The target is a CarD family transcriptional regulator.

Target sequence: MFQEGDKIIYPMYGAGIIEKVEEKESLEGLGKYYIIRIPNGNLRISLKADKSRLMGLRKIGGRKEIAETLCKVAGTTASHSENWNQRYKDNLEKMKTGQLFEVVEVVKSLYDREKTKGLSSNEKKLLSTGKRIVLSEIIYSYDIDLEKAEDLLANLVLNC

Starting nanobody (VHH), numbered sequentially along the chain: QVQLQESGGGLVQPGGSLRLSCAASGDTSSIKQVGWYRQAPGHQRELVAVKINEDTTGYTESVKGRFTISRDNARKMVYLQMNSLKPEDTAVYYCNADVEIERGGGLEPYEYWGQGTQVTVSS

All structures and effects on binding are computed predictions, not measured results.

## Mutant 1: T57S

The T57S mutant is predicted to bind far more weakly than the starting design. In CDR2, Thr57 forms a backbone hydrogen bond with target Ser46; with serine, the binder has no reliable pose. Serine could make the same bond, so threonine may matter because its β-branched side chain favors an extended backbone.

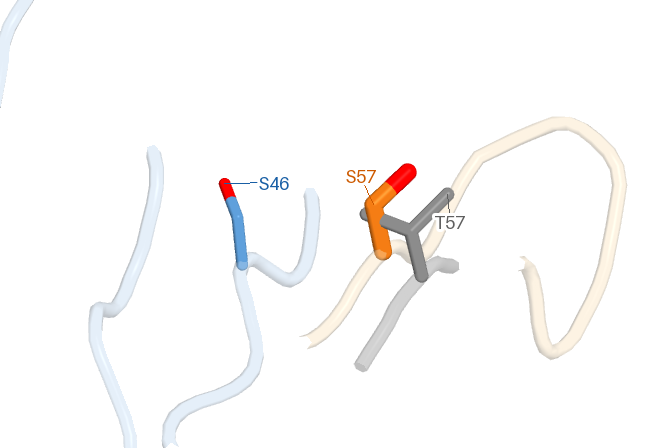
T57S beside target Ser46, with the old side chain gray, the new one orange and target residues blue. Throughout, dashed lines are the polar contacts of just the one model drawn; the text follows the consensus of the predictions, so the two can differ.

## Mutant 2: G105K+G106S

Engineered into the starting design, G105K+G106S greatly loosens predicted binding. The two CDR3 glycines skim target Gln86 and Lys89, with Gly106 also near Asn85, whereas the mutant cannot be placed with confidence. Lost flexibility or a new positive charge near target Lys89 could be responsible.

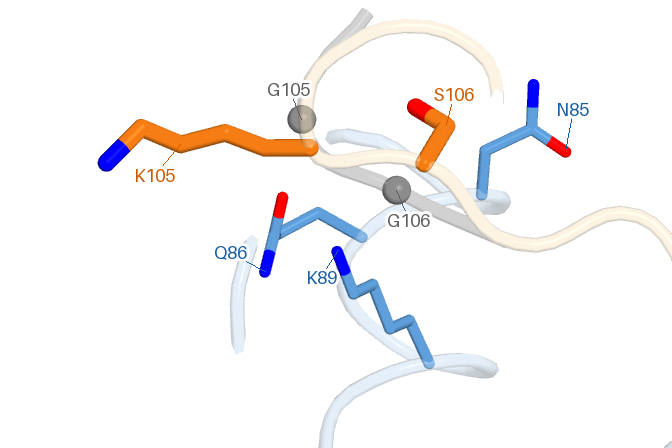
G105K+G106S with target Asn85, Gln86 and Lys89.

## Mutant 3: T56A+L107V

With T56A+L107V in place, the binder is predicted to outperform the starting design. In CDR2, Thr56 only grazes the target, while Ala56 packs against target Leu47. Nearby, binder Ile52 gains packing with target Ile45, and binder Asp55 gains a backbone hydrogen bond with target Lys48 while losing its salt bridge to Lys51.

In CDR3, Val107 keeps leucine's backbone bond to target Asn85 and its packing on Lys89. The contacts suggest a better-seated CDR2, although neither replacement is tested alone. Both are carried forward.

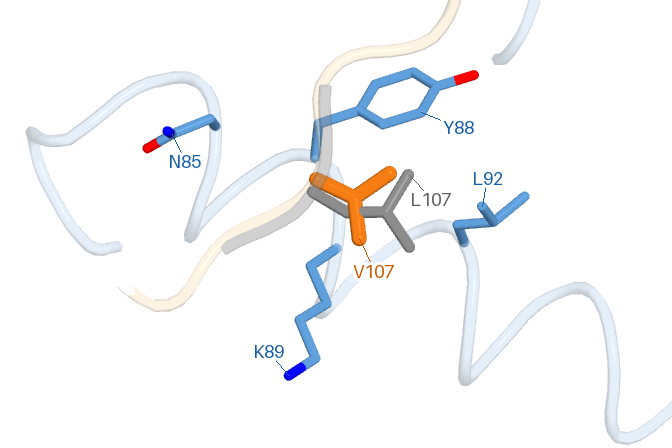
L107V with target Asn85, Tyr88, Lys89 and Leu92.

## Mutant 4: V50P+Y59K

If the binder takes on V50P+Y59K, its engagement with the target will likely be severely impaired. In CDR2, Pro50 reaches target Leu43, but Lys59 loses tyrosine's backbone bond to target Arg44. Despite gains elsewhere, binder Ile52 loses its packing on target Tyr13 and Ile45, and the backbone bond from binder Asp55 to target Lys48 breaks. Proline may distort the strand, or lysine may be repelled by target Arg44.

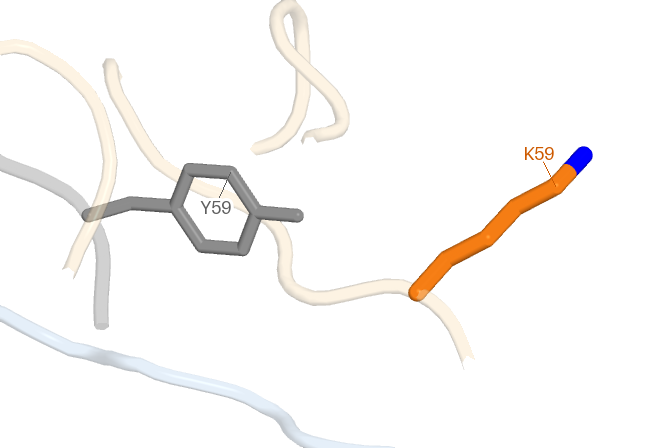
Y59K, with the old binder overlaid on the new pose and no target residue near enough to draw.

## Mutant 5: E100D

The binder bearing E100D is expected to underperform the best design so far. In CDR3, Glu100 forms a salt bridge with target Lys96, which aspartate, one methylene shorter, apparently cannot reach. Binder Ile101 gains packing on target Lys89 and Leu92, but binder Glu102 approaches the like-charged target Glu93. Binder Arg103 and Val107 both lose their hydrogen bonds to target Asn85, suggesting that the salt bridge helps position the loop.

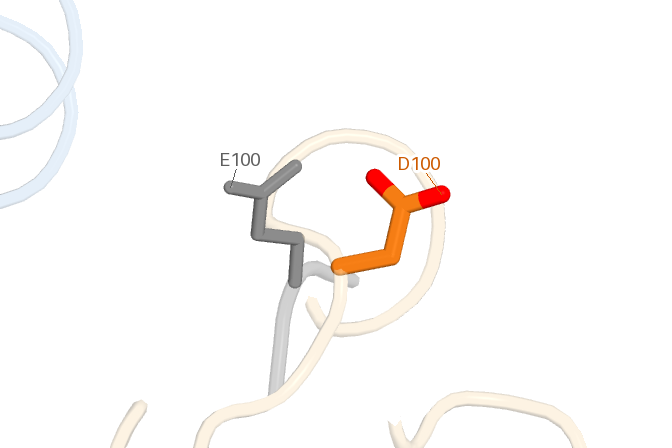
E100D, with the old binder overlaid on the new pose and no target residue near enough to draw.

## Mutant 6: G106I

For G106I, computed binding is weaker than that of the best design so far. Isoleucine packs against target Asn85, which glycine only brushes, yet the hydrogen bonds from binder Arg103 and Val107 to that residue disappear. A side chain here probably disturbs the CDR3 shape those bonds require.

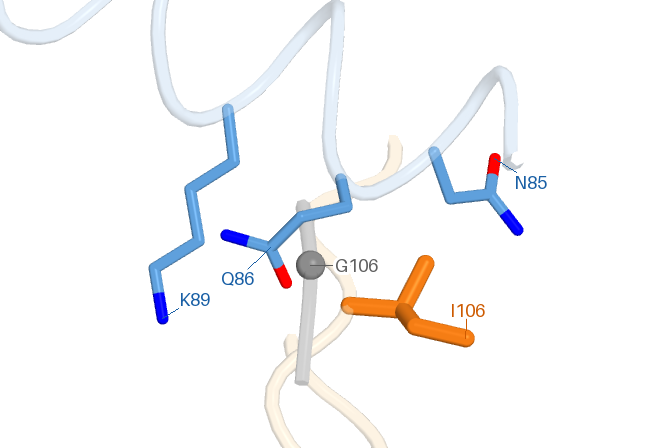
G106I with target Asn85, Gln86 and Lys89.

## Mutant 7: S30G

Introduced into the best design so far, S30G tightens predicted binding. Neither serine nor glycine at this CDR1 position makes a persistent contact with the target, so the contacts do not explain the gain. S30G is carried forward alongside T56A+L107V.

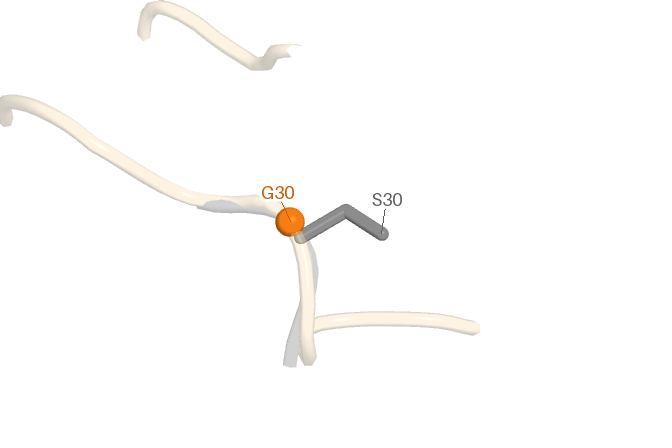
S30G, with no target residue near enough to draw.

## Mutant 8: G106V+E108S

With G106V+E108S in place, the binder is predicted to fall far short of the best design so far. Neither new CDR3 residue holds a contact, so the packing of Glu108 on target Trp84 is gone. Both hydrogen bonds to target Asn85 vanish too, as does the packing of binder Val107 on target Lys89. The lost bonds recall G106I, though shortening residue 108 may also contribute.

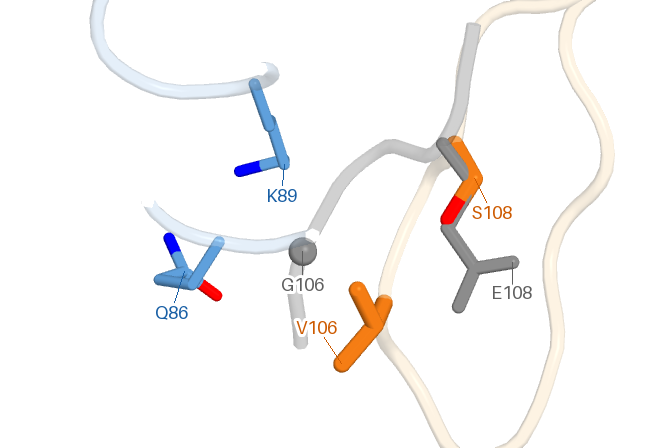
G106V+E108S with target Gln86 and Lys89, the old binder overlaid on the new pose.

## Mutant 9: G58I+E100D

On taking up G58I+E100D, the binder will likely engage the target much less well. In CDR2, Ile58 packs on target Tyr13, Leu43 and Ile45, far more than glycine does. However, binder Gln33 loses a hydrogen bond to target Tyr13, and binder Ile52 loses target Ile45, as though crowded out. In CDR3, Asp100 only grazes target Lys96, and binder Arg103 releases target Asn85. Since E100D is unfavorable alone, the share due to G58I is uncertain.

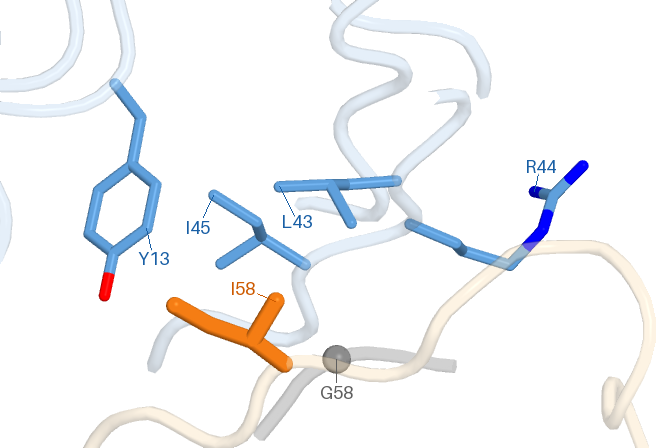
G58I with target Tyr13, Leu43, Arg44 and Ile45.

## Mutant 10: G58A+V107N

The binder bearing G58A+V107N is modelled as weaker than the best design so far. Ala58 adds packing on target Ile45, but the bond between binder Gln33 and target Tyr13 is again lost. Asn107 exchanges valine's contacts with target Asn85 and Lys89 for a hydrogen bond to Lys89 involving the backbone. Binder Arg103 and Glu108 also let go of target Asn85 and Trp84, respectively. Either replacement could be the cause.

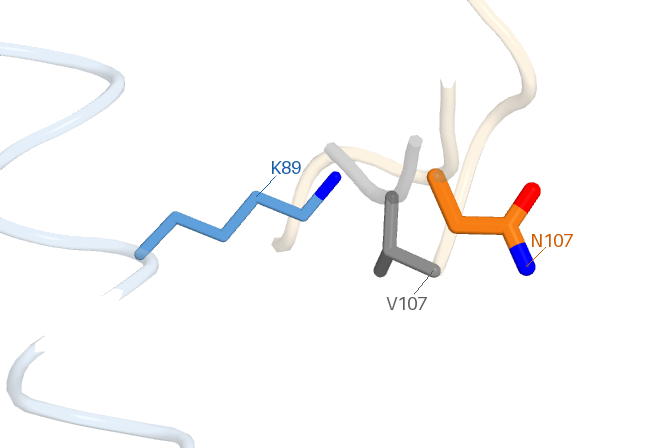
V107N with target Lys89, the old binder overlaid on the new pose.

## Mutant 11: Y59H

Predicted binding of the Y59H mutant is on par with that of the best design so far. Histidine retains the backbone hydrogen bond to target Arg44, which is lost in the mutant containing Lys59. A largely uncharged aromatic ring may suffice here. Tyr59 is kept.

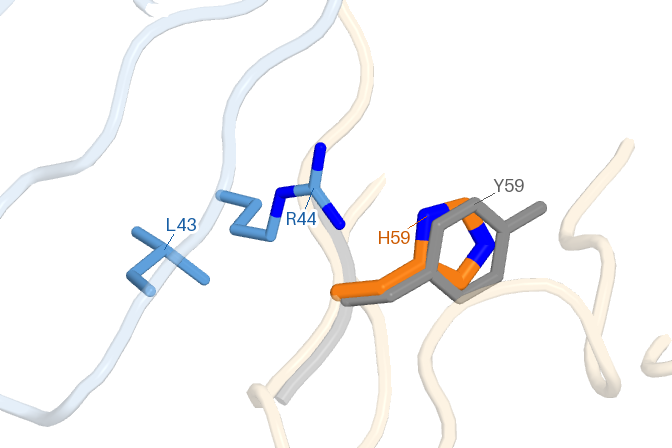
Y59H with target Leu43 and Arg44.

## Mutant 12: G106K

Engineered into the best design so far, G106K sharply loosens modelled binding. Lysine finds no lasting partner, binder Arg103 and Val107 lose their bonds to target Asn85, and Val107 leaves target Lys89. Repulsion from that lysine may contribute, but uncharged isoleucine breaks the same bonds, pointing to a need for glycine's small size or backbone freedom.

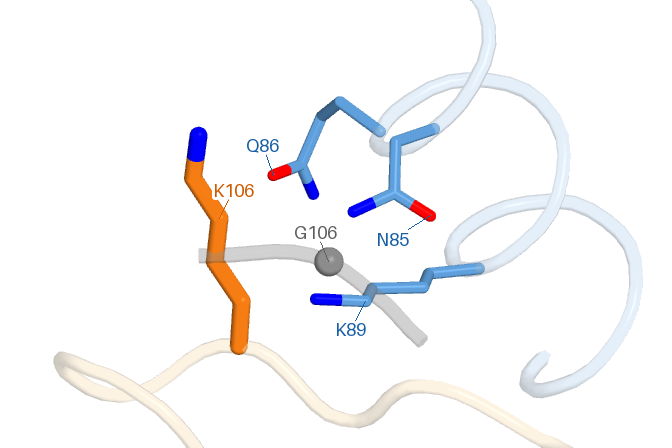
G106K with target Asn85, Gln86 and Lys89.

## Mutant 13: E111D

With E111D in place, the binder is predicted to match the best design so far. The salt bridge from CDR3 Glu111 to target Lys125 dwindles to a slight contact. Unlike at position 100, shortening the acid costs no other interaction, suggesting that this pair is less important. Glu111 is kept.

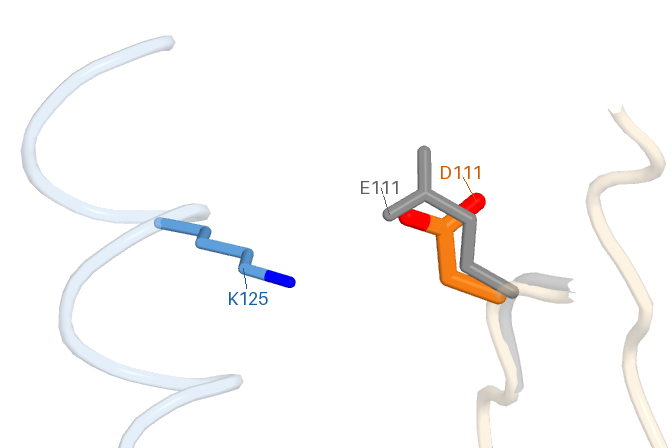
E111D with target Lys125.

## Mutant 14: A56V

If the binder takes on A56V, its engagement will likely be greatly impaired. The pose shifts, and valine packs on target Met55 instead of Leu47. Binder Asp55 loses its backbone bond to target Lys48, and the distant CDR3 bonds to target Asn85 also break. Valine probably fits poorly where alanine sits. The similarly sized threonine of the starting design also lacks the Leu47 packing and the Lys48 backbone bond.

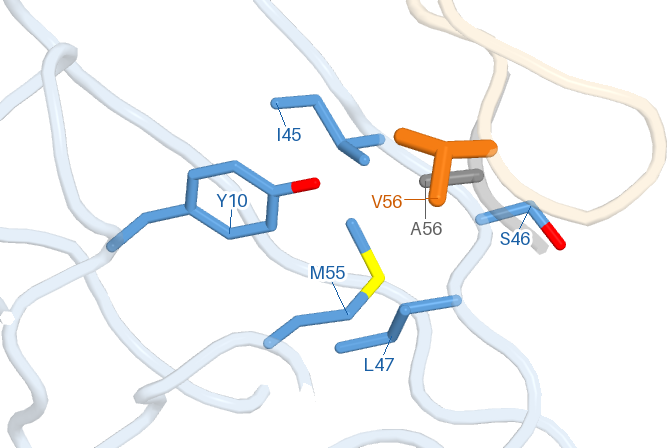
A56V with target Tyr10, Ile45, Ser46, Leu47 and Met55.

## Mutant 15: D55W+A56W

The binder bearing D55W+A56W is expected to perform far below the best design so far. Asp55 pairs with target Lys48 through both backbone and charge, and packs on Lys48 and Lys51. The mutant adopts a different pose, with Trp55 against target Met12, Tyr13 and Leu92, and Trp56 against target Pro11 and Met55. The two large rings probably cannot fit the original arrangement, and the charge pairing is forfeited.

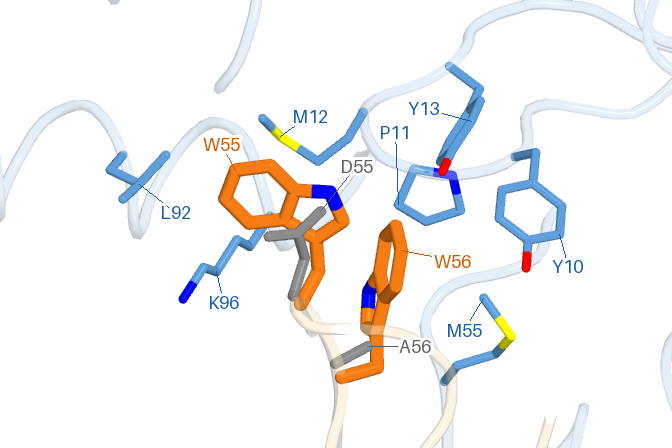
D55W+A56W with target residues including Pro11, Met12, Tyr13, Met55 and Leu92, the old binder overlaid on the new pose.

## Mutant 16: V50P+R103K

For V50P+R103K, computed binding is weaker than that of the best design so far. Whereas Val50 lightly touches target Tyr13, Pro50 again packs on target Leu43. Lys103 preserves arginine's backbone-mediated bond to target Asn85. These contacts do not explain the decline, though proline, which lacks a backbone NH, may strain the binder's strand.

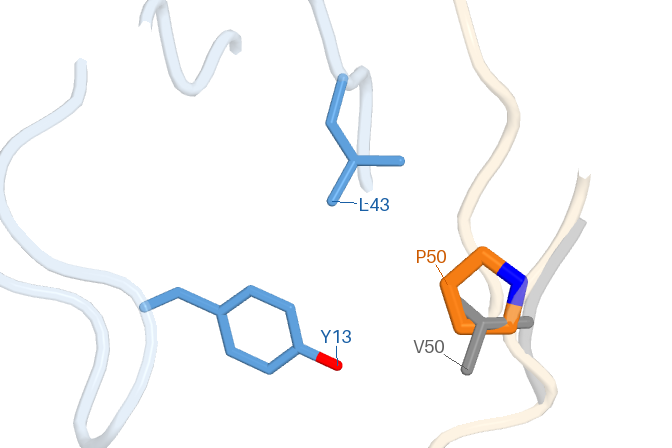
V50P with target Tyr13 and Leu43.

## Mutant 17: I52L+A56I

Introduced into the best design so far, I52L+A56I greatly loosens predicted binding. In a different pose, residue 52 moves from target Tyr13 and Ile45 to Leu47 and Met55, while residue 56 leaves target Leu47 for Pro11, Met12 and Met55. This fits the displacement seen whenever Ala56 is enlarged, although leucine's different branching may contribute.

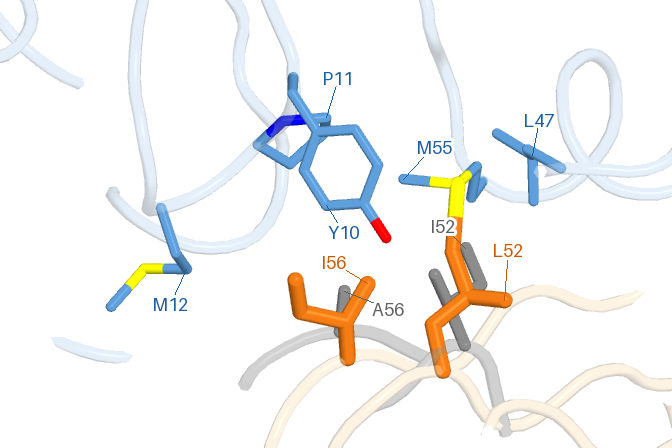
I52L+A56I with target Tyr10, Pro11, Met12, Leu47 and Met55, the old binder overlaid on the new pose.

## What the target wants from a binder

The best design overall is mutant 7, carrying S30G+T56A+L107V. It is predicted to bind far better than the starting design, with a confidently modelled interface.

Final sequence: QVQLQESGGGLVQPGGSLRLSCAASGDTSGIKQVGWYRQAPGHQRELVAVKINEDATGYTESVKGRFTISRDNARKMVYLQMNSLKPEDTAVYYCNADVEIERGGGVEPYEYWGQGTQVTVSS

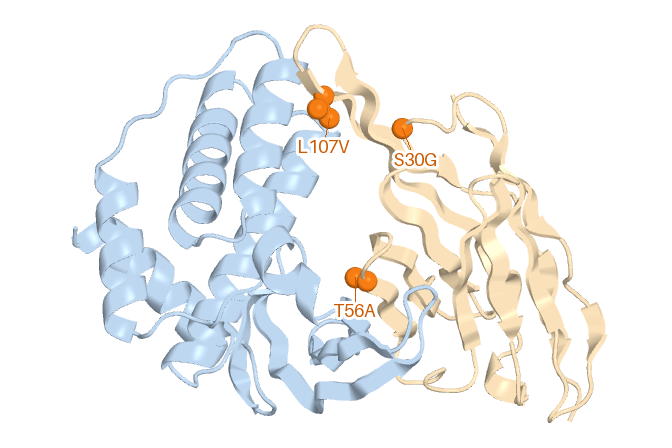
The final complex, with the target pale blue, the binder pale orange and side chains that differ from the start as orange spheres.

The predictions favor a binder that holds two surfaces. On the first, binder Asp55, Thr57, Tyr59 and Glu61 form backbone hydrogen bonds along target Lys48, Ser46, Arg44 and Asn42, respectively. The acids at binder positions 55 and 61 also pair with target Lys48 and Arg44. This stretch appears to suit a small alanine at 56, threonine at 57, probably glycine at 58, and tyrosine or histidine at 59. Alongside it, binder Ile52 packs on target Tyr13 and Ile45, and binder Gln33 hydrogen bonds to Tyr13.

On the second, helical surface, the predictions favor a CDR3 with glutamate at 100 to reach target Lys96 and glycine at 106, which appears to let binder Arg103 and Val107 bond to target Asn85. Nonpolar Val107 packs on target Lys89, binder Glu108 on Trp84, and binder Pro109 on Trp84, Tyr88 and Asn122. Either acid serves at binder position 111, and glycine is favored at 30 for reasons that remain unclear.

The predictions argue against enlarging binder residues 56 or 106, serine at 57, aspartate at 100 and, less certainly, proline at 50. Added hydrophobic packing repeatedly fails to compensate when the hydrogen bonds to the target's strand or to Asn85 are lost.